# An antibody against an acyl carrier protein

The target was an acyl carrier protein from Lactobacillaceae, one of the small proteins that hold growing fatty acid chains. Its site was mostly helical, with many acidic side chains scattered among hydrophobic ones.

Target sequence: MALSREQIYEKLECEVAKRFEVSKDKIEGDHDFVKEIGADSIDVVELVVEVEDEFDIEIPDEELDSLTTLNKVSDYVYEHQGK

Starting antibody Fv: VH: QVQLQQSGPELVRPGVSVKISCKGSGYTLRVLGEHWVKQSHAKSLEWIGVFEFIFKEINYNQKFKGRATMTVDKSSSTAYMELARLTSEDSAIYYCARLYLLSKRGPLDEYWGQGTSVTVSS VL: DIVLTQSPASLAVSLGQRATISCRASESVYKFSRNRLNWFQQKPGQPPKLLISAATKLASGVPARFIGSGSGTDFSLNIHPVEEDDTAMYFCQQTVKVPNTFGGGTKLEIK

Predicted starting complex, target first:
Amino acid sequence: MALSREQIYEKLECEVAKRFEVSKDKIEGDHDFVKEIGADSIDVVELVVEVEDEFDIEIPDEELDSLTTLNKVSDYVYEHQGK
Amino acid sequence: QVQLQQSGPELVRPGVSVKISCKGSGYTLRVLGEHWVKQSHAKSLEWIGVFEFIFKEINYNQKFKGRATMTVDKSSSTAYMELARLTSEDSAIYYCARLYLLSKRGPLDEYWGQGTSVTVSS
Amino acid sequence: DIVLTQSPASLAVSLGQRATISCRASESVYKFSRNRLNWFQQKPGQPPKLLISAATKLASGVPARFIGSGSGTDFSLNIHPVEEDDTAMYFCQQTVKVPNTFGGGTKLEIK
Repeated sequence: MALSREQIYEKLECEVAKRFEVSKDKIEGDHDFVKEIGADSIDVVELVVEVEDEFDIEIPDEELDSLTTLNKVSDYVYEHQGK
Repeated sequence: QVQLQQSGPELVRPGVSVKISCKGSGYTLRVLGEHWVKQSHAKSLEWIGVFEFIFKEINYNQKFKGRATMTVDKSSSTAYMELARLTSEDSAIYYCARLYLLSKRGPLDEYWGQGTSVTVSS
Repeated sequence: DIVLTQSPASLAVSLGQRATISCRASESVYKFSRNRLNWFQQKPGQPPKLLISAATKLASGVPARFIGSGSGTDFSLNIHPVEEDDTAMYFCQQTVKVPNTFGGGTKLEIK
């Protein structure tokens, strides 16, 4: 019942595109949300909450500092789904 | 329940530096940012800068860059702002403010210290 | 820098009536699905207190009679009904661009 890494990435890519008003074809998985996209701390916290709801997972507070790119968020979700 | 306590008033001569402390108490889940704001006599508010905790980045108002230095000591929950080469135009009340979470899904809140009066006189 | 222009500079409002304070930004404060505009209240001898974030969201413990509205460049704070305790300076602040600028303030007096 687990999603593939590719399926997770595609779902998150859509969410990032919508939230940060970026065309999907211009999203790069290693772009830093803050430095490359211009998000602030509030934006990242809100994105994390949306990810928790979408994938029914809990992301510990200490992970916020590391979830700075689409690739990192996708990896975290893939490794913790079903928990 | 969160409280910010700032260091006491400063009376200094032109050309010196002042370092203001801001100590936090009370529970928070996470402090997101520490801001410093100058209030001149007669109400004008001027943003000095922010220390962003998640990203560990500091952003200064260009007007204060090179003179203001913001630092944080997490072990004591104390932030500092040092302002160098003071002139009479720097006489003001200086506030620290913290943007924080009590819970990840709760509202964002902001608390301000009581202010630190700095008077620059010859 | 984004300039925030508040009007009026001062107003006197009878107890129980409506006070309306406006804030106009020199460029849009909308970014990433939010209007990044805050309202603060500052009573004499006190630090500013956050009333409203994101143009419309009440801060914790703030009464519902404080209503923020607007988008883009034009914002307002409505206070209805006005109470004696509302005598204060009110400031808007944008947080979309560094430096995070404030409006010049509006003095509200209850008459």

Every structure and binding outcome here came from prediction, not from experiment. Numbering runs sequentially along each chain. Antibody residues are labelled heavy or light, and all others belong to the target. Each mutant was built on, and compared with, the best design so far, which we'll call the working design.

## The light CDR1 loop and the acidic patch

We begin with light Phe32Leu, which was expected to bind about as well as the start and was not kept. The phenylalanine had rested against Phe20, Ile37, Gly38 and Ala39. Leucine held only Phe20 and Ala39, but its neighbours light Tyr30 and light Ser33 gained hydrogen bonds, perhaps making up the difference.

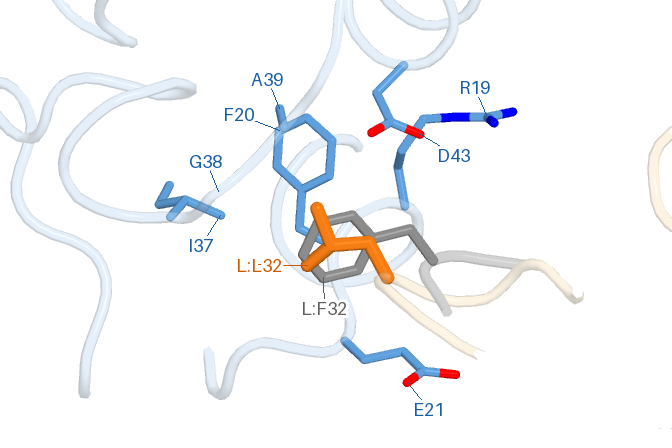
Light Phe32Leu near target Phe20, Ile37 and Ala39, with the old side chain gray, the new one orange and the target blue. These views use one predicted model apiece and draw its polar contacts as dashes; only those that persist from model to model count as bonds in the text.

Heavy Arg105Ala with light Arg34Phe/Arg36Ile was expected to be a far weaker binder. Heavy Arg105 had formed a salt bridge with Asp53, and the two light arginines had shared Asp40 and Asp43, with light Arg34 also reaching Glu46. The mutant could not be placed reliably on the target. Stripping three positive charges from opposite so acidic a surface was the likely cause, though their separate shares were unknown.

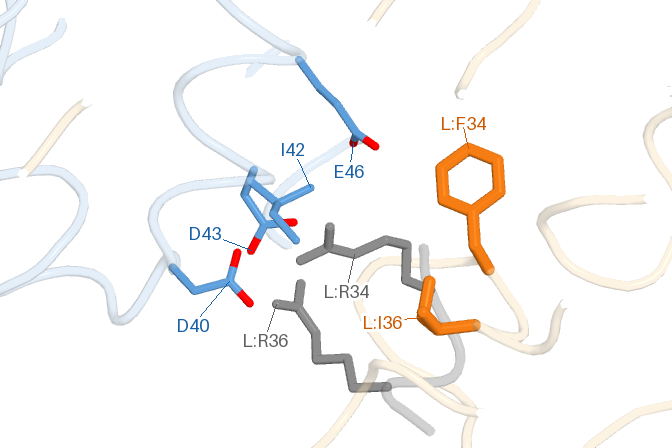
Light Arg34Phe/Arg36Ile with target Asp40, Ile42, Asp43 and Glu46.

## The heavy loops around Ser41 and Val34

Heavy Gly33Asp/Glu57Arg/Leu108Ser gave a predicted stronger binder and became the working design. Where glycine had made no lasting contact, heavy Asp33 hydrogen-bonded to Ser41, taking over from heavy Glu52. Heavy Arg57 settled against Val34, which the glutamate had only grazed, while heavy Ser108 gave up most of leucine's contact with Ile42. No single mutation could be credited.

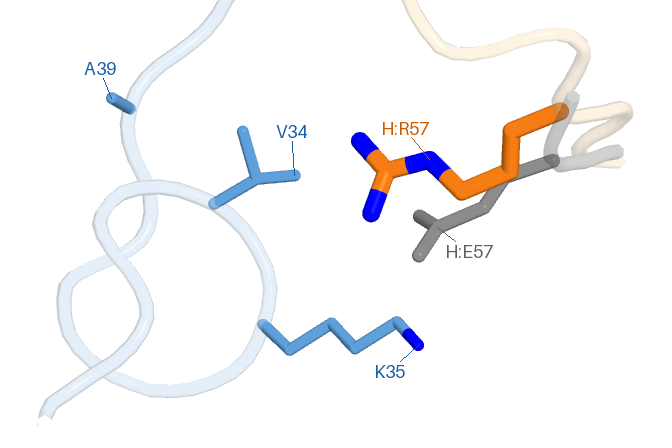
Heavy Glu57Arg beside target Val34, Lys35 and Ala39.

For heavy Arg30Pro/Arg57Pro/Leu99Met, expected binding hardly changed, and the working design stayed. The prolines surrendered the Asp61 salt bridge and the Val34 contact, while methionine covered Ile42 as leucine had. Apparently neither arginine was essential, although new contacts elsewhere, including heavy Phe55 against Thr68, may have compensated.

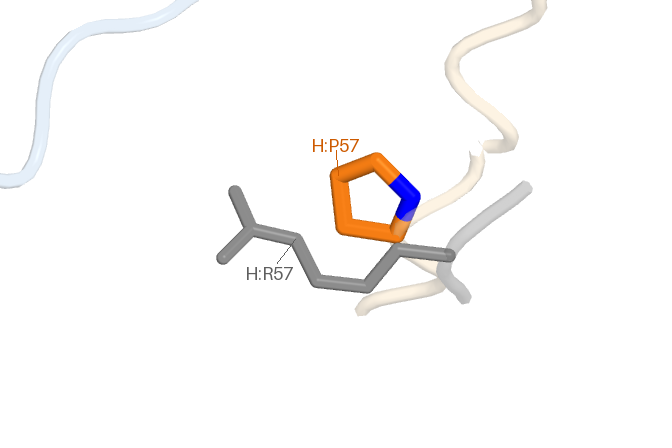
Heavy Arg57Pro, with the old binder laid onto the new pose and no target residue near enough to draw.

A weaker binder was predicted for heavy Asp33Phe/Lys104Arg with light Phe32Val. Heavy Phe33 traded the Ser41 hydrogen bond for contact with Ile42, and heavy Arg104 failed to keep lysine's salt bridge to Glu52. Light Val32 left the Phe20 patch and merely brushed Arg19. Any of these losses could have mattered.

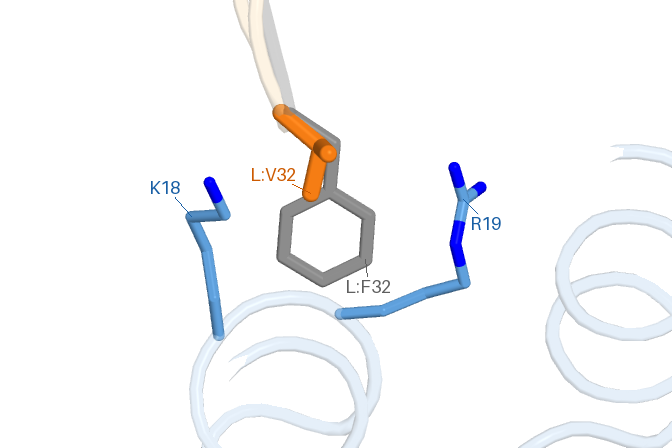
Light Phe32Val near target Lys18 and Arg19, with the old binder laid onto the new pose.

Heavy Glu52Met, on its own, was expected to be a stronger binder and was carried forward. The glutamate had by now almost lost touch with Ser41, whereas methionine lay against Val34, Asp40 and Ser41. Heavy Leu32 also gained contact with Ser41. A flexible, neutral side chain probably filled this space better than an unpaired negative charge close to Asp40.

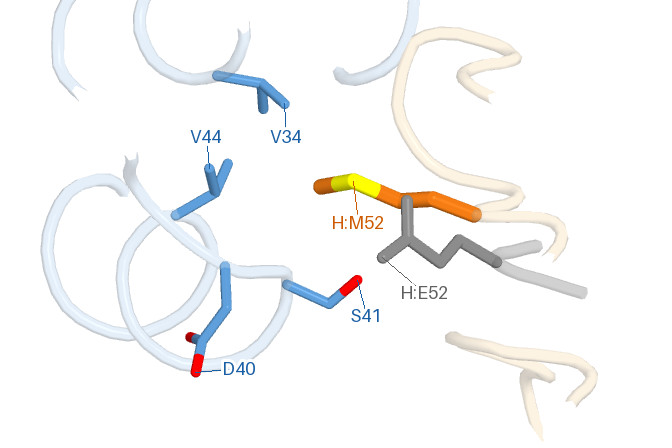
Heavy Glu52Met among target Val34, Asp40, Ser41 and Val44.

## The Asp65 edge and the Phe20 patch

Reversing a charge with heavy Lys56Asp left predicted binding about level, and the lysine was retained. Its salt bridge to Asp65 vanished, and the aspartate found no steady partner. That bridge therefore seemed to contribute little, as often happens when water competes for the charges.

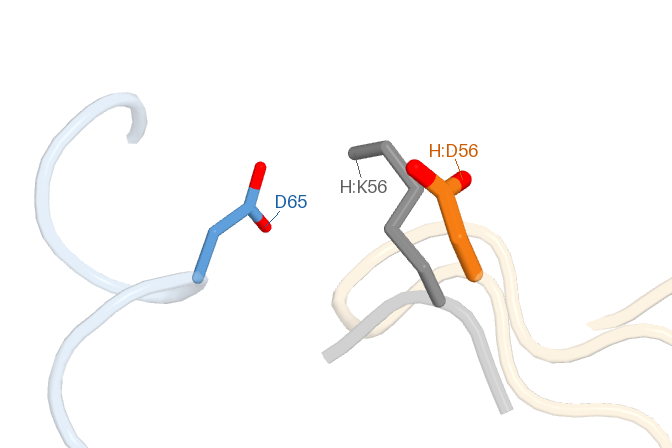
Heavy Lys56Asp and target Asp65.

Heavy Leu99Gly with light Phe32Ala was expected to bind more weakly. Glycine abandoned Ile42, and alanine kept Phe20 but lost Ile37 and Gly38. Heavy Leu32 also came away from Ser41 and Val45. Shrinking two hydrophobic side chains plausibly left too little surface buried.

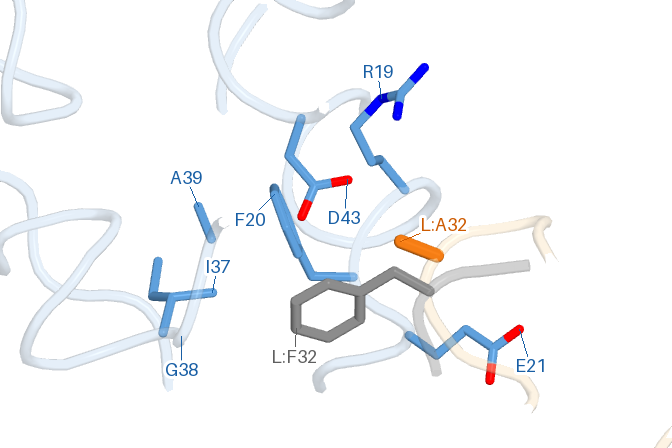
Light Phe32Ala opposite target Phe20, Ile37 and Gly38.

Pairing heavy Ile54Arg with light Phe32Ala also produced a predicted weaker binder. The arginine lay against Leu64 instead of Ser41 and Val44, and the alanine replaced the ring's packing with only a backbone hydrogen bond to Glu21. The shared alanine was a reasonable suspect in both mutants, but it was never tested alone.

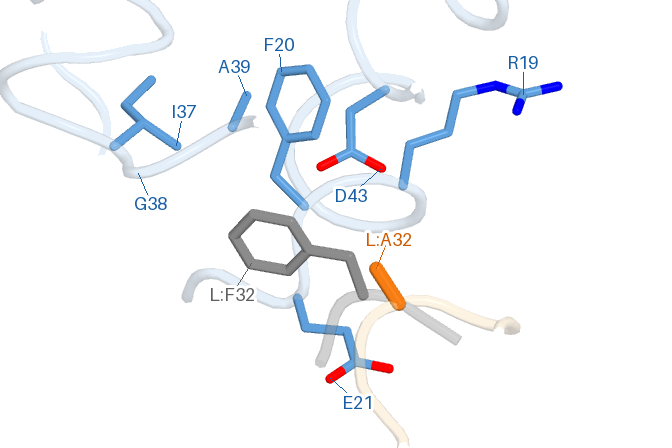
Light Phe32Ala with target Phe20, Glu21 and Ile37.

With heavy Arg30Lys and light Phe32Tyr, expected binding was much the same, so neither was adopted. The lysine still lay along Asp61 and Leu64 but moved its salt bridge from Asp61 to Asp65. Tyrosine kept Phe20 and Ile37 and hydrogen-bonded to the Ile37 backbone. Both mutations largely preserved the original chemistry.

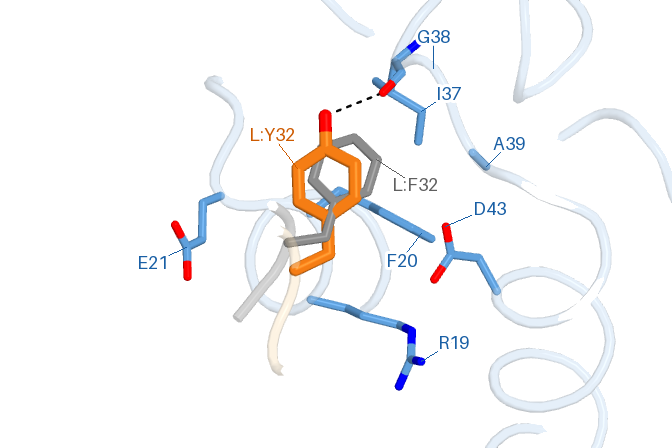
Light Phe32Tyr beside target Phe20, Ile37 and Gly38.

Heavy Arg30Ile/Ile54Gly/Arg57Asp was likewise predicted to be no stronger or weaker, and was set aside. Salt bridges from heavy 30 to Asp61 and from heavy 57 to Asp32 disappeared, as did the packing of heavy 54 on Ser41 and Val44. Heavy Asp57 still met Val34 and Lys35, and heavy Lys104 picked up Asp61 and Val49. The contacts did not fully explain why so much loss was tolerated.

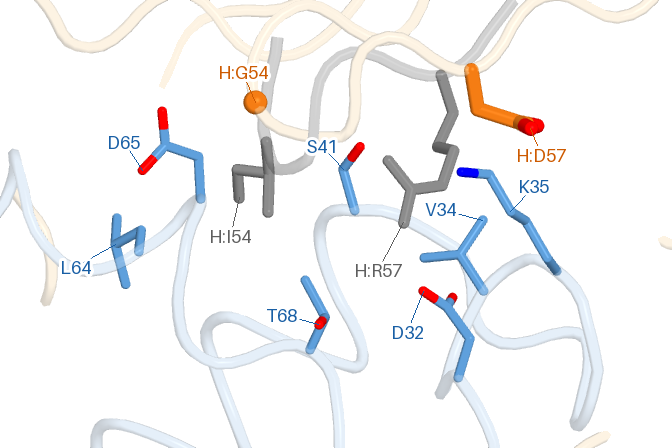
Heavy Arg57Asp/Ile54Gly with target Asp32, Val34, Lys35, Ser41 and Leu64.

## Around Asp40 and Ile42

Light Ser33Gln/Arg36Phe was expected to be a weaker binder. Glutamine leaned on Glu21 without serine's backbone hydrogen bond, and phenylalanine only skimmed Asp40, where arginine had paired with both Asp40 and Asp43. Leaving those carboxylates short of a positive partner was the likelier problem, consistent with the earlier mutant lacking light Arg36.

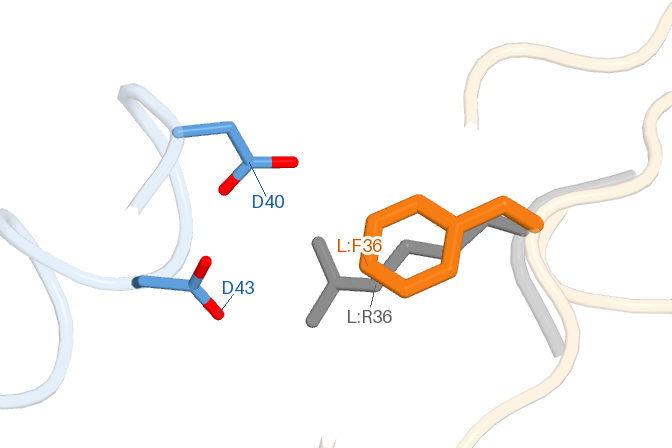
Light Arg36Phe facing target Asp40 and Asp43.

Predicted binding also fell with heavy Ser108Phe and light Phe32Tyr. The heavy phenylalanine reached Ile42 and Val45, where serine had made little contact. The tyrosine kept Phe20 and bonded to the Ile37 backbone but no longer packed against Ile37 or Gly38. Since tyrosine had been tolerated before, suspicion fell on the bulk at heavy 108, though the contacts showed no clear cause.

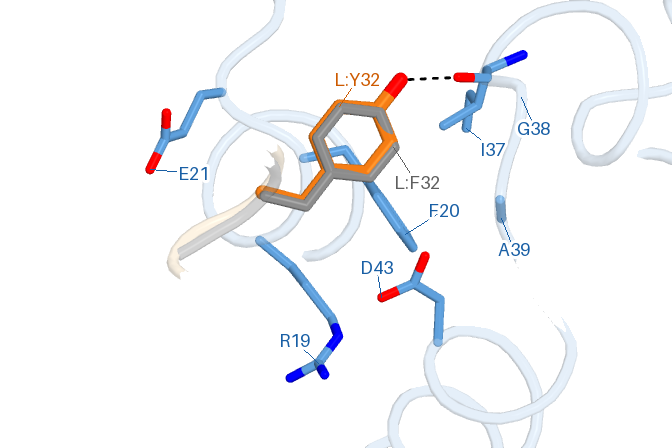
Light Phe32Tyr near target Phe20, Ile37 and Gly38.

## Heavy CDR2 and the surrounding rim

Heavy Phe55Tyr/Arg57Tyr was expected to be a stronger binder, and it took over as the working design. Heavy Tyr55 preserved the ring's contacts with Val34, Val44, Asp65, Leu67 and Thr68 and added a hydrogen bond to the Leu67 backbone. Heavy Tyr57 stayed against Val34 and Lys35, replacing arginine's salt bridge to Asp32 with a hydrogen bond and packing. Tyrosine seemed to suit this mixed surface by offering a ring and a hydroxyl together.

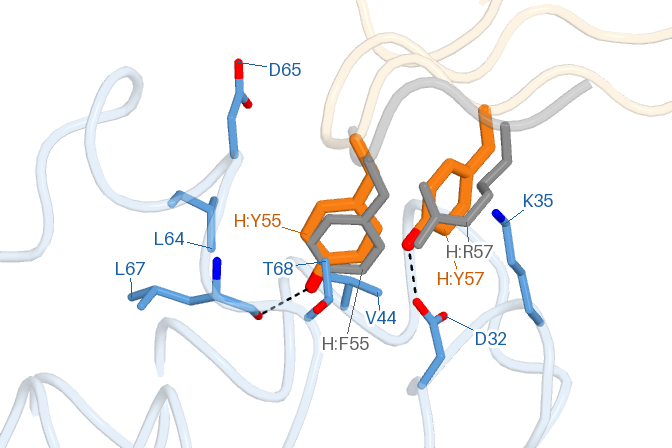
Heavy Phe55Tyr/Arg57Tyr with target Asp32, Lys35, Val44, Leu67 and Thr68.

The single mutation heavy Ile54Pro yielded a predicted weaker binder. Isoleucine had covered Ser41, Val44 and Leu64, whereas proline scarcely reached Asp65. Because glycine had been tolerated here in an earlier combination, lost packing was probably not the whole story. Proline's rigid backbone may have disturbed the loop bearing both tyrosines.

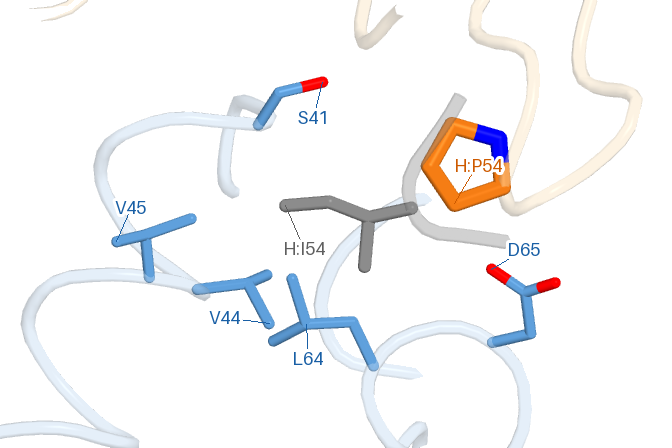
Heavy Ile54Pro near target Ser41, Val44, Leu64 and Asp65.

Heavy Arg30Thr/Lys104Leu with light Val96Ser was expected to bind less strongly. The salt bridges from heavy 30 to Asp61 and from heavy 104 to Glu58 were lost, and the leucine made only glancing contacts around Val49. Light 96 had no steady contact either way. Heavy 30 had accepted varied residues, which pointed tentatively to the missing lysine.

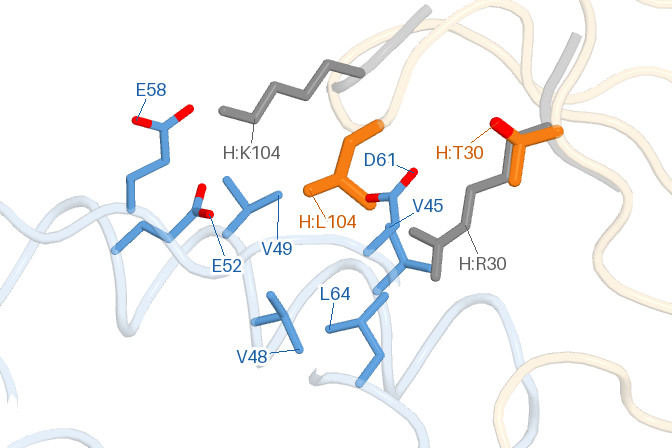
Heavy Lys104Leu/Arg30Thr with target Val49, Glu52, Glu58 and Asp61.

Heavy Tyr57Phe was expected to be a weaker binder than the working design. The ring remained against Val34 and Lys35 but lost both its hydrogen bond and its packing with Asp32. Light Lys31 also lost its bond to the Gly38 backbone. Only a hydroxyl had been removed, suggesting that an aromatic ring here benefited from being tied to Asp32.

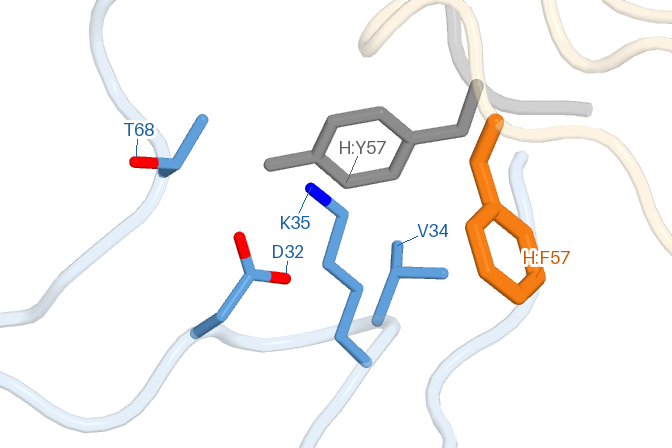
Heavy Tyr57Phe beside target Asp32, Val34 and Lys35.

## What this target wants

The best design overall carried heavy Gly33Asp/Glu52Met/Phe55Tyr/Glu57Tyr/Leu108Ser and an unchanged light chain. It was expected to be a far stronger binder than the start, and its interface was predicted with confidence.

Final sequence: VH: QVQLQQSGPELVRPGVSVKISCKGSGYTLRVLDEHWVKQSHAKSLEWIGVFMFIYKYINYNQKFKGRATMTVDKSSSTAYMELARLTSEDSAIYYCARLYLLSKRGPSDEYWGQGTSVTVSS VL: DIVLTQSPASLAVSLGQRATISCRASESVYKFSRNRLNWFQQKPGQPPKLLISAATKLASGVPARFIGSGSGTDFSLNIHPVEEDDTAMYFCQQTVKVPNTFGGGTKLEIK

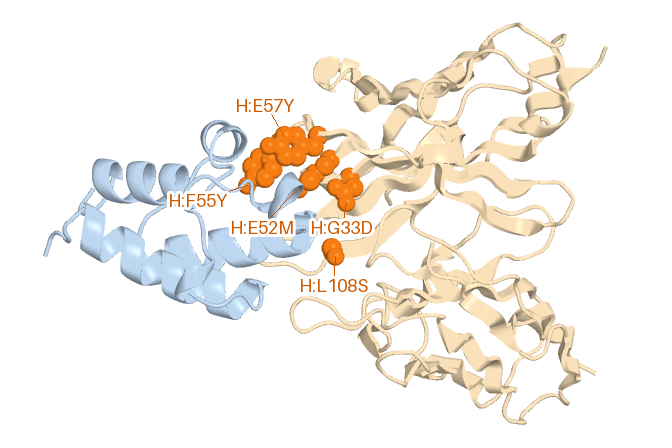
The final complex, with the target pale blue, the binder pale orange and side chains that differ from the start as orange spheres.

The predictions favored positive charge opposite the acidic helix: light Arg34 and Arg36 around Asp40, Asp43 and Glu46, heavy Arg105 at Asp53, and probably heavy Lys104 nearby. Charges at heavy 30 and 56 appeared more dispensable.

They also favored hydrophobic cover, with methionine at heavy 52 against Val34 and Ser41, isoleucine at heavy 54 against Val44, leucine or methionine at heavy 99 against Ile42, and a large side chain at light 32 against Phe20. Hydrogen bonds completed the interface, from heavy Asp33 to Ser41, heavy Tyr55 to the Leu67 backbone and heavy Tyr57 to Asp32.

Single mutations argued against glutamate at heavy 52, proline at heavy 54 and removal of the heavy Tyr57 hydroxyl. Combined mutations argued, less directly, against hydrophobic replacements for the central arginines, small residues at light 32 and a bulky ring at heavy 108.